Designing an antibody against an Intrasporangiaceae response regulatory domain

The starting design is an antibody Fv whose heavy chain (HC) and light chain (LC) sit along a helix of the target, a response regulatory domain-containing protein from Intrasporangiaceae. All structures and binding effects here are inferred by computation, not observed.

Target: MTALRSDPTPQGPDVVRVLVVDDVHILRIGLASLFSLEGDLELCGAAESGEQAVEVARRTHPDVVLMDIRMPGIGGVEATRRILQDLPTTQVVVLTGEPSVQGRRAALEAGAAAYIVKDAVPSTVLDAVRGVGRGRQPGIPR

Starting design: VH: DVQLQESGPGLVKPSQSLSLTCSVTGYSKKSIVLVNWIRQFPGNKLEWMGYIFLDGNTSYNPSLKNRVSITRDTSKNQFFLKLNSVTAEDTARYYCTRVKLFFMYWGQGTLVTVSA VL: DIVMTQSQKFMSTSVGDRVSITCKASQNIDKFVAWYQQKPGQSPKLLIYSASARHTGVPDRFTGSGSGTDFTLTINNMKSEDLADYFCQQQYYTPATFGAGTKLELK

Structure prediction before any mutation:
């Protein structure tokens, strides 16, 4: 990452609104607390299934959805597809505990902006959400 | 760095409400987003009572159903537990906890005895 | 609710022993179990999370294992400061339920 000296003049509070989606209790609340520690990020919702994620996204209109892939029901890939159909300005960052070539491909084909392993350090997750939420890709998707 | 301290009356009469406060100190961050309330009965059993998010959303243990409410005052970094219609079976040490990433951090706990 | 069963409420042990405490979940919870140590007059202290990951500062004589429904906390070379109550907690489903605890005692 290269710091740019010529960044535009910051406007007032410019907060990226984040929806966290994970069916595992501790991961959902832990990730939620991570974003809420940051002044430039706002937790706007949490969901425990793909179906709920679609519903909450419609209500809250998040800038970024942090989406788990493996969930009962429709799952994260299908939820990503539906959210982006409904909310084309929303971005999705997939967070997975079991990365695979096939999983990465499916997530990107559904429209996800990034694919991150859950064992990544917190700063990697925060940077991805920030980059995606402000219209920048956090890395080169495949 | 961040410390949680529970406070409230140590003795409550049956059929009344128990009210406790969780005060957060150590840093002047707005960032305590989620607080749990957990109680420990005589005999050491632990029971999760519920949590509250920064946005005000709550989740409660179904076993406590309509008796429990959790609220907050974000301007003071305080979180509140109210348990209605208490009986002697609600005698326990009450803890507030916070989650940081994937770890739960506990306050010191405050003992509440429900006795006539 | 998910029931977490610690079948032994008390375990007698000696300094230097290898001690294994078990916990069974009523449903598959993958690896999402935590183990806590609680000494008299203290709040519970996290030892193990995600079934086998040791929390910072926990001695390596504490190990966790298992997945699915069967989980074990093992203390190798037990020391007198390890005499405490030990609890498992499932962290997959809400409410995040606890086992009833296992108390280690000296023989």

Numbering is sequential along each chain. The LC covers the helix's start and the preceding loop, target D23 to R28, while the HC lies mainly over target I29 to L34. Each candidate is compared with the reference, the best design so far.

1. HC Y51 rests against target H25, and LC F32 against target V24 and L27. What follows from HC Y51L with LC F32I? The modelled interface deteriorates sharply, and no reliable pose emerges. Branched side chains may cover these surfaces less well than rings, though either substitution could be responsible.

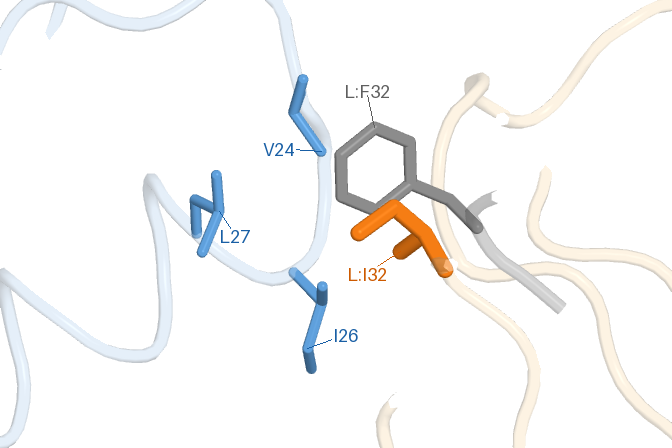
LC F32I near target V24, I26 and L27, with the old side chain gray, the new one orange and the target blue. Here and below, any dashes link polar atoms that lie close in one sampled model; the description keeps to bonds found in a majority of the models.

2. HC S31 grazes target S36 and L37. How does S31D fare alongside HC Y51R, which replaces the ring on target H25? By the model, this candidate is far less likely to bind and has no dependable placement. Arginine might be repelled by nearby target R28, but the two new charges are not tested separately.

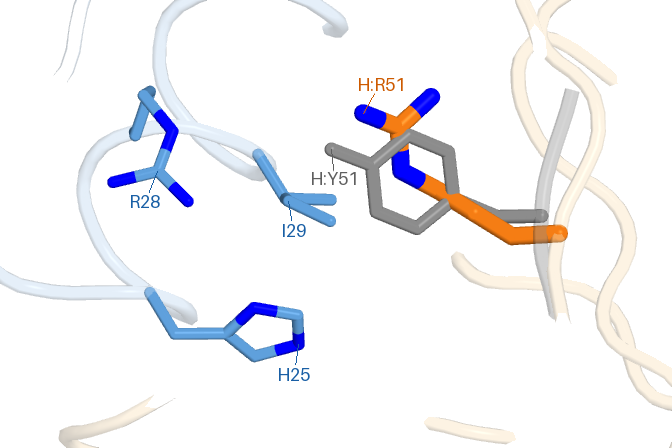
HC Y51R near target H25, R28 and I29.

3. LC Y92 hydrogen-bonds to target D23, packs against target V24 and pairs its backbone with target H25. What happens with Y92R plus LC F32E, at the other ring on V24? The modelled interface deteriorates severely, leaving the pose uncertain. Burying charges against this greasy patch is plausibly costly.

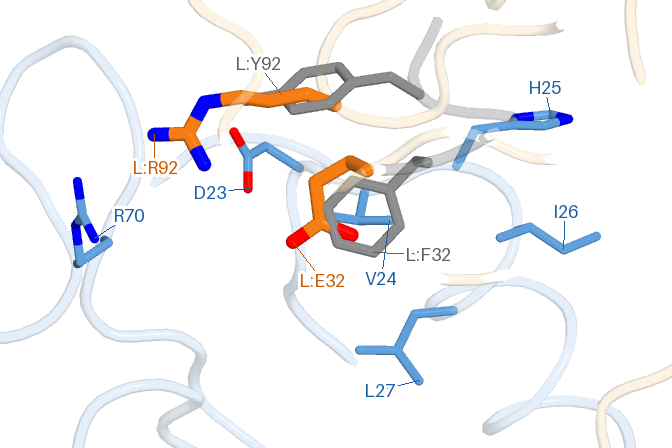
LC F32E and Y92R near target D23 to L27 and R70.

4. HC L34 touches target I29, and LC T94 hydrogen-bonds to target H25 and R28. What comes of HC L34V and LC T94S, with LC Y92F removing the hydroxyl near target D23? The modelled interface holds about level. HC V34 still reaches I29, LC F92 keeps its packing and backbone bond, and LC S94 only brushes H25. The lost side-chain hydrogen bonds appear dispensable.

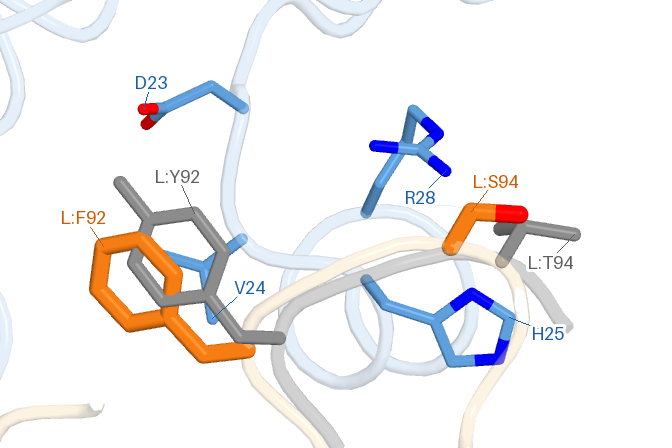
LC Y92F and T94S near target D23, V24, H25 and R28.

5. What if HC Y51G strips away the side chain on target H25, while LC Y92H changes the ring on target V24? The candidate is about as likely to bind, by the model, so the reference stays. HC G51 makes no lasting contact, but LC H92 keeps the packing and backbone bond. New contacts, HC L54 with target L43 and HC F102 with target I26, may compensate.

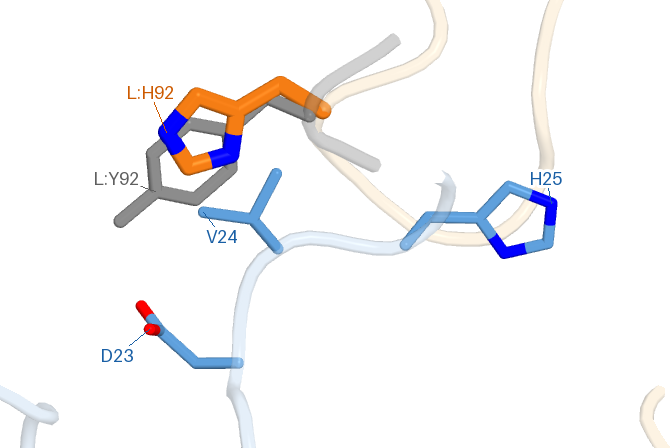
LC Y92H near target D23, V24 and H25.

6. Consider HC S31P at the fringe by target S36, HC Y51F on target H25 and LC Y92L on target V24. How do they do together? The modelled interface deteriorates greatly, with no trustworthy pose. Proline could distort its loop, or leucine could be a poor stand-in for a ring; the cause is unresolved.

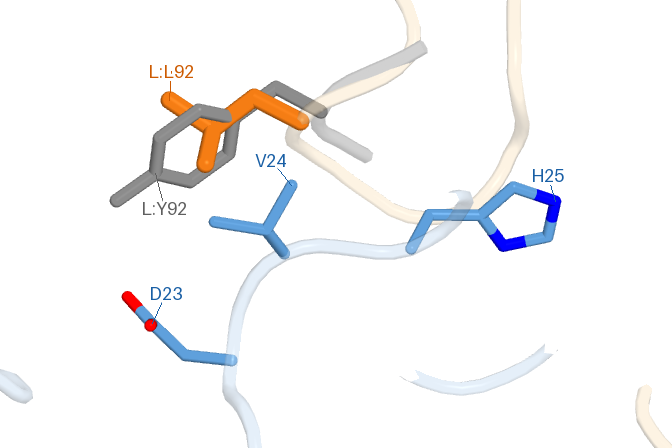
LC Y92L near target D23, V24 and H25.

7. LC Q91 packs against target I26 and shares a backbone hydrogen bond with it. What does Q91P do, paired with LC Y92F over target V24? Binding becomes much less likely, by the model, and no pose is convincing. Since Y92F is tolerated in candidate 4, suspicion falls on proline, which may bend the backbone away from its partner.

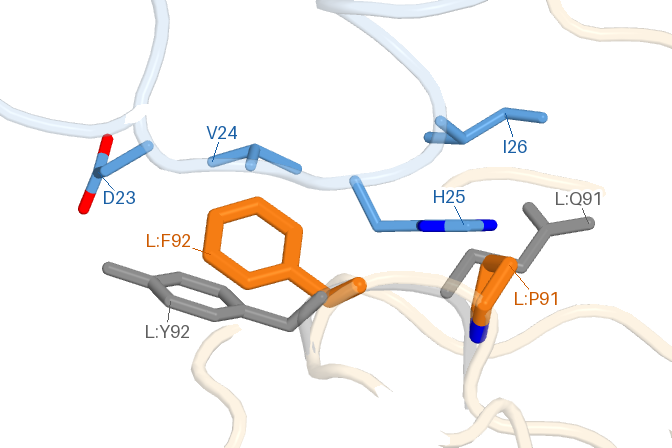
LC Q91P and Y92F, overlaid on the reference pose, near target D23 to I26.

8. HC V99 contacts target I29, and HC L101 contacts target L34. What is the effect of V99T with L101F? The modelled interface improves, and this candidate becomes the reference. HC T99 stays on I29, while HC F101 spans target S33, L34 and L37 and hydrogen-bonds to S33 through its backbone. The pose shifts: HC Y51 gains a bond to target R28, while LC Y92 and T94 lose theirs to target D23 and H25. The ring's broader coverage probably helps, though it is not isolated.

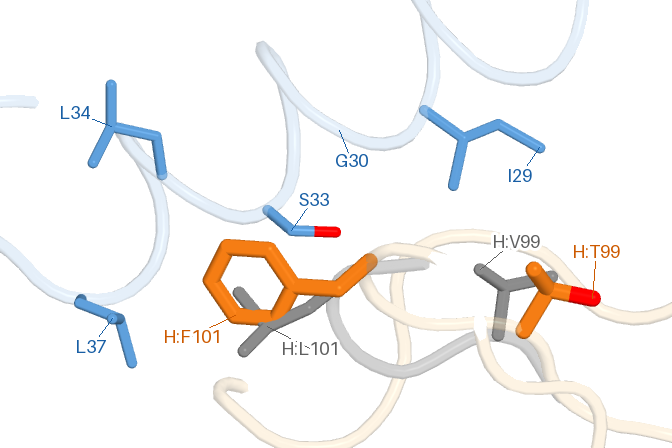
HC V99T and L101F, with both binders superimposed, near target I29, G30, S33, L34 and L37.

9. HC N57 skims target A46, Q52, V56 and R59, HC F102 now lies on target I26, and LC Y92 remains on target V24. Where do HC N57R, HC F102I and LC Y92I lead? The modelled interface deteriorates markedly. Both isoleucines keep the old contacts, but HC R57 packs against Q52 close to positively charged R59, and the HC Y51 bond to target R28 disappears. Repulsion and the loss of two rings may each contribute.

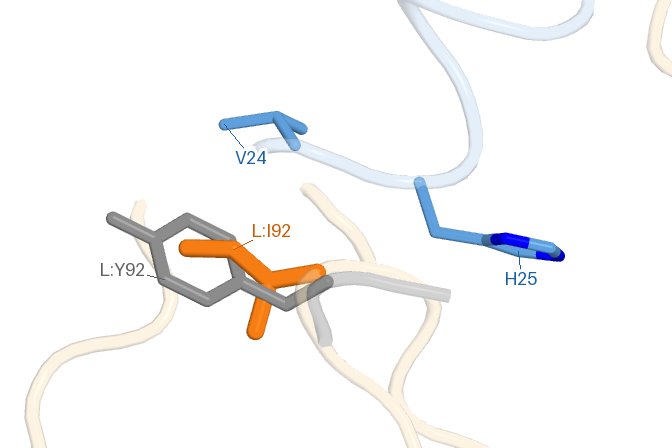
LC Y92I near target V24 and H25.

10. HC Y51 engages target H25 and R28, and LC Y92 target V24 and H25. What results from HC Y51I with LC Y92N? The model finds binding far less likely and settles on no firm pose. Isoleucine cannot make the bond to R28, and asparagine offers V24 little nonpolar surface, so either could matter.

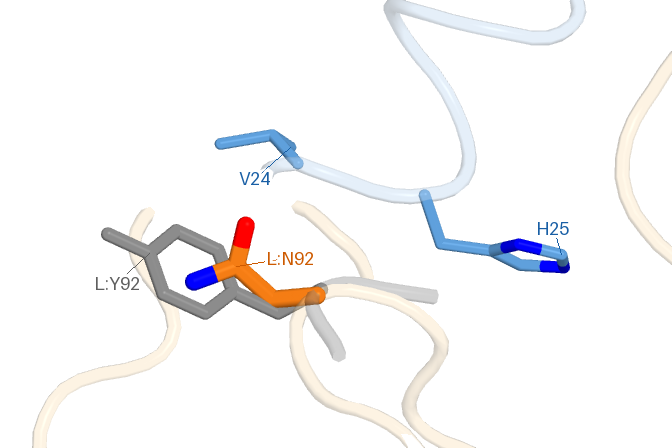
LC Y92N, overlaid on the reference pose, near target V24 and H25.

11. HC S31 now has no consistent contact, while LC F32 covers target V24, I26 and L27. How does the design respond to HC S31K and LC F32Y? It is more likely to bind, by the model, and both substitutions carry forward. LC Y32 covers the same patch and HC K31 stays clear. HC F53 gains target I29 as HC K100 leaves target S33. These contacts do not clearly explain the gain.

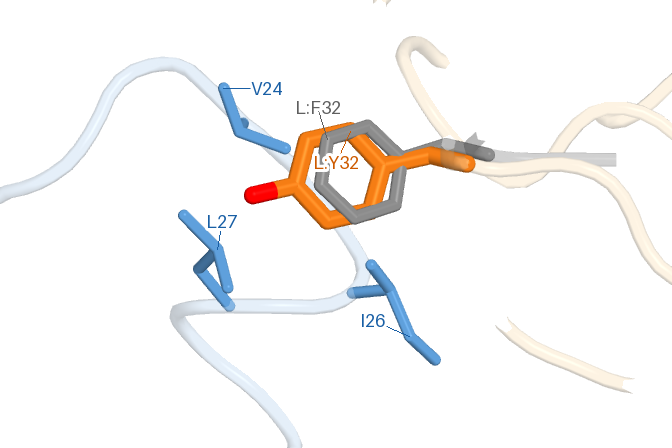
LC F32Y near target V24, I26 and L27.

12. HC T99 sits on target I29, and HC F101 across target S33, L34 and L37. What do T99W and F101Q bring? The modelled interface deteriorates steeply. HC W99 adds target I26, but HC Q101 retains only the backbone bond to S33, and HC F53 loses I29. Uncovering the two leucines is a likely cost, and tryptophan may crowd its neighbours.

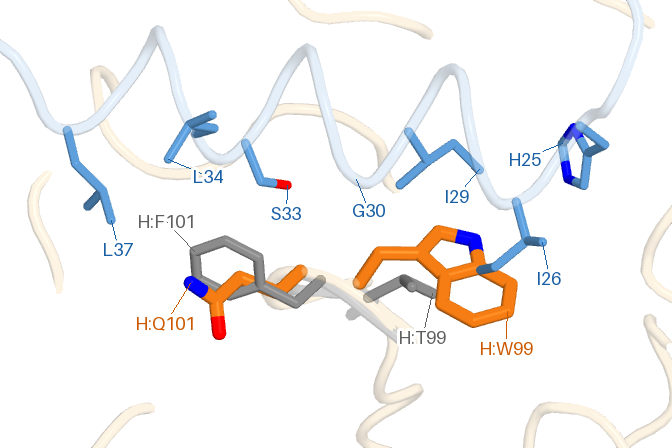
HC T99W and F101Q near target I26, I29, S33, L34 and L37.

13. HC L34 meets target I29, HC K100 lightly touches target S33 and L37, and LC Y93 packs against and hydrogen-bonds to target D23. What about HC L34A, HC K100D and LC Y93K? The modelled interface improves, making this the reference. HC A34 still meets I29, HC D100 hydrogen-bonds to S33, and LC K93 merely brushes target H25. HC V33 gains I29 and HC F53 gains target R28. The new bond and a closer fit may outweigh releasing D23, but no single substitution can be credited.

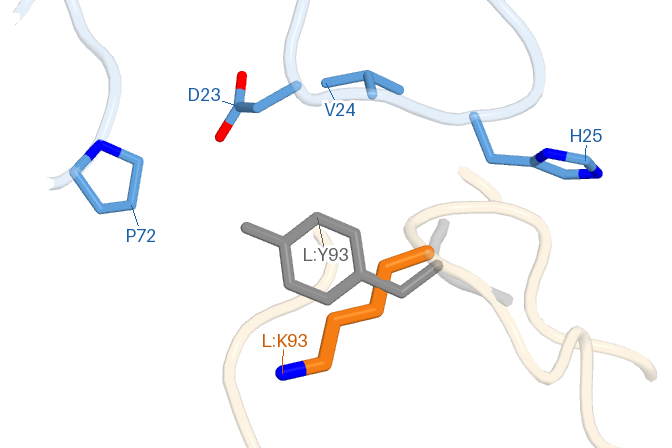
LC Y93K near target D23, V24, H25 and P72.

14. HC V33 lies over target I29, A32 and S33, and LC Y92 over target V24. How do HC V33P and LC Y92I turn out? By the model, the candidate is much less likely to bind. LC I92 keeps its contacts, but the pose shifts and HC P33 lands on target S33 and S36. Although HC F101 gains target G30 and L31, HC positions 33, 34 and 99 all leave I29, which plausibly costs more.

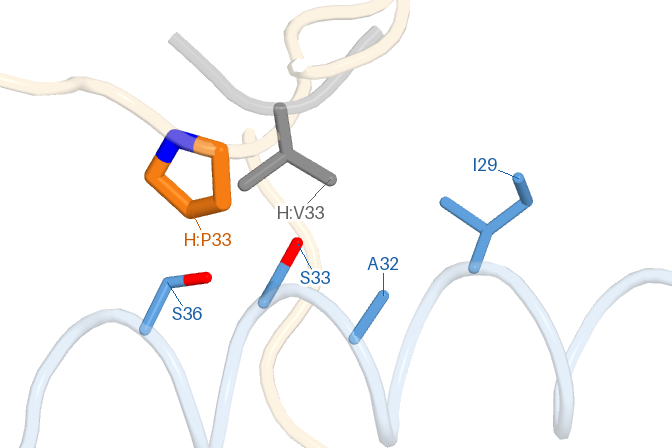
HC V33P near target I29, A32, S33 and S36.

The best design overall is candidate 13, with a confident prediction and a modelled interface greatly improved over the start. It carries HC S31K, L34A, V99T, K100D and L101F, and LC F32Y and Y93K.

Final design: VH: DVQLQESGPGLVKPSQSLSLTCSVTGYSKKKIVAVNWIRQFPGNKLEWMGYIFLDGNTSYNPSLKNRVSITRDTSKNQFFLKLNSVTAEDTARYYCTRTDFFFMYWGQGTLVTVSA VL: DIVMTQSQKFMSTSVGDRVSITCKASQNIDKYVAWYQQKPGQSPKLLIYSASARHTGVPDRFTGSGSGTDFTLTINNMKSEDLADYFCQQQYKTPATFGAGTKLELK

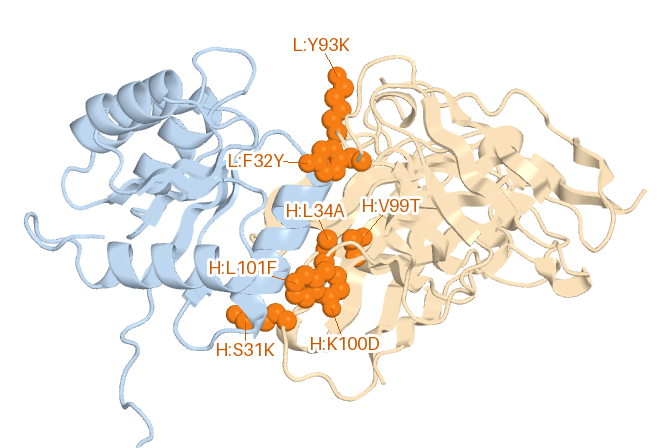
The final complex, with the target pale blue, the binder pale orange and side chains that differ from the start as orange spheres.

The predictions favor nonpolar cover along the target's helix. At its start, target V24, I26 and L27 suit rings at LC 32, LC 92 and HC 102, with backbone bonds from LC 91 and 92 to target I26 and H25. Target I29 suits compact side chains at HC 33, 34 and 99, flanked by HC Y51 and F53. Further along, they favor phenylalanine at HC 101 over target L34 and L37, and aspartate at HC 100 bonding to target S33. Bonds to target D23 look optional.

They disfavor non-aromatic residues at LC 32 and 92, proline in the contact loops, glutamine at HC 101 paired with bulk at HC 99, and positive charge beside target R59. Tyrosine is the safest choice at HC 51, although one candidate tolerates glycine. Because the substitutions all come in groups, these preferences remain inferences.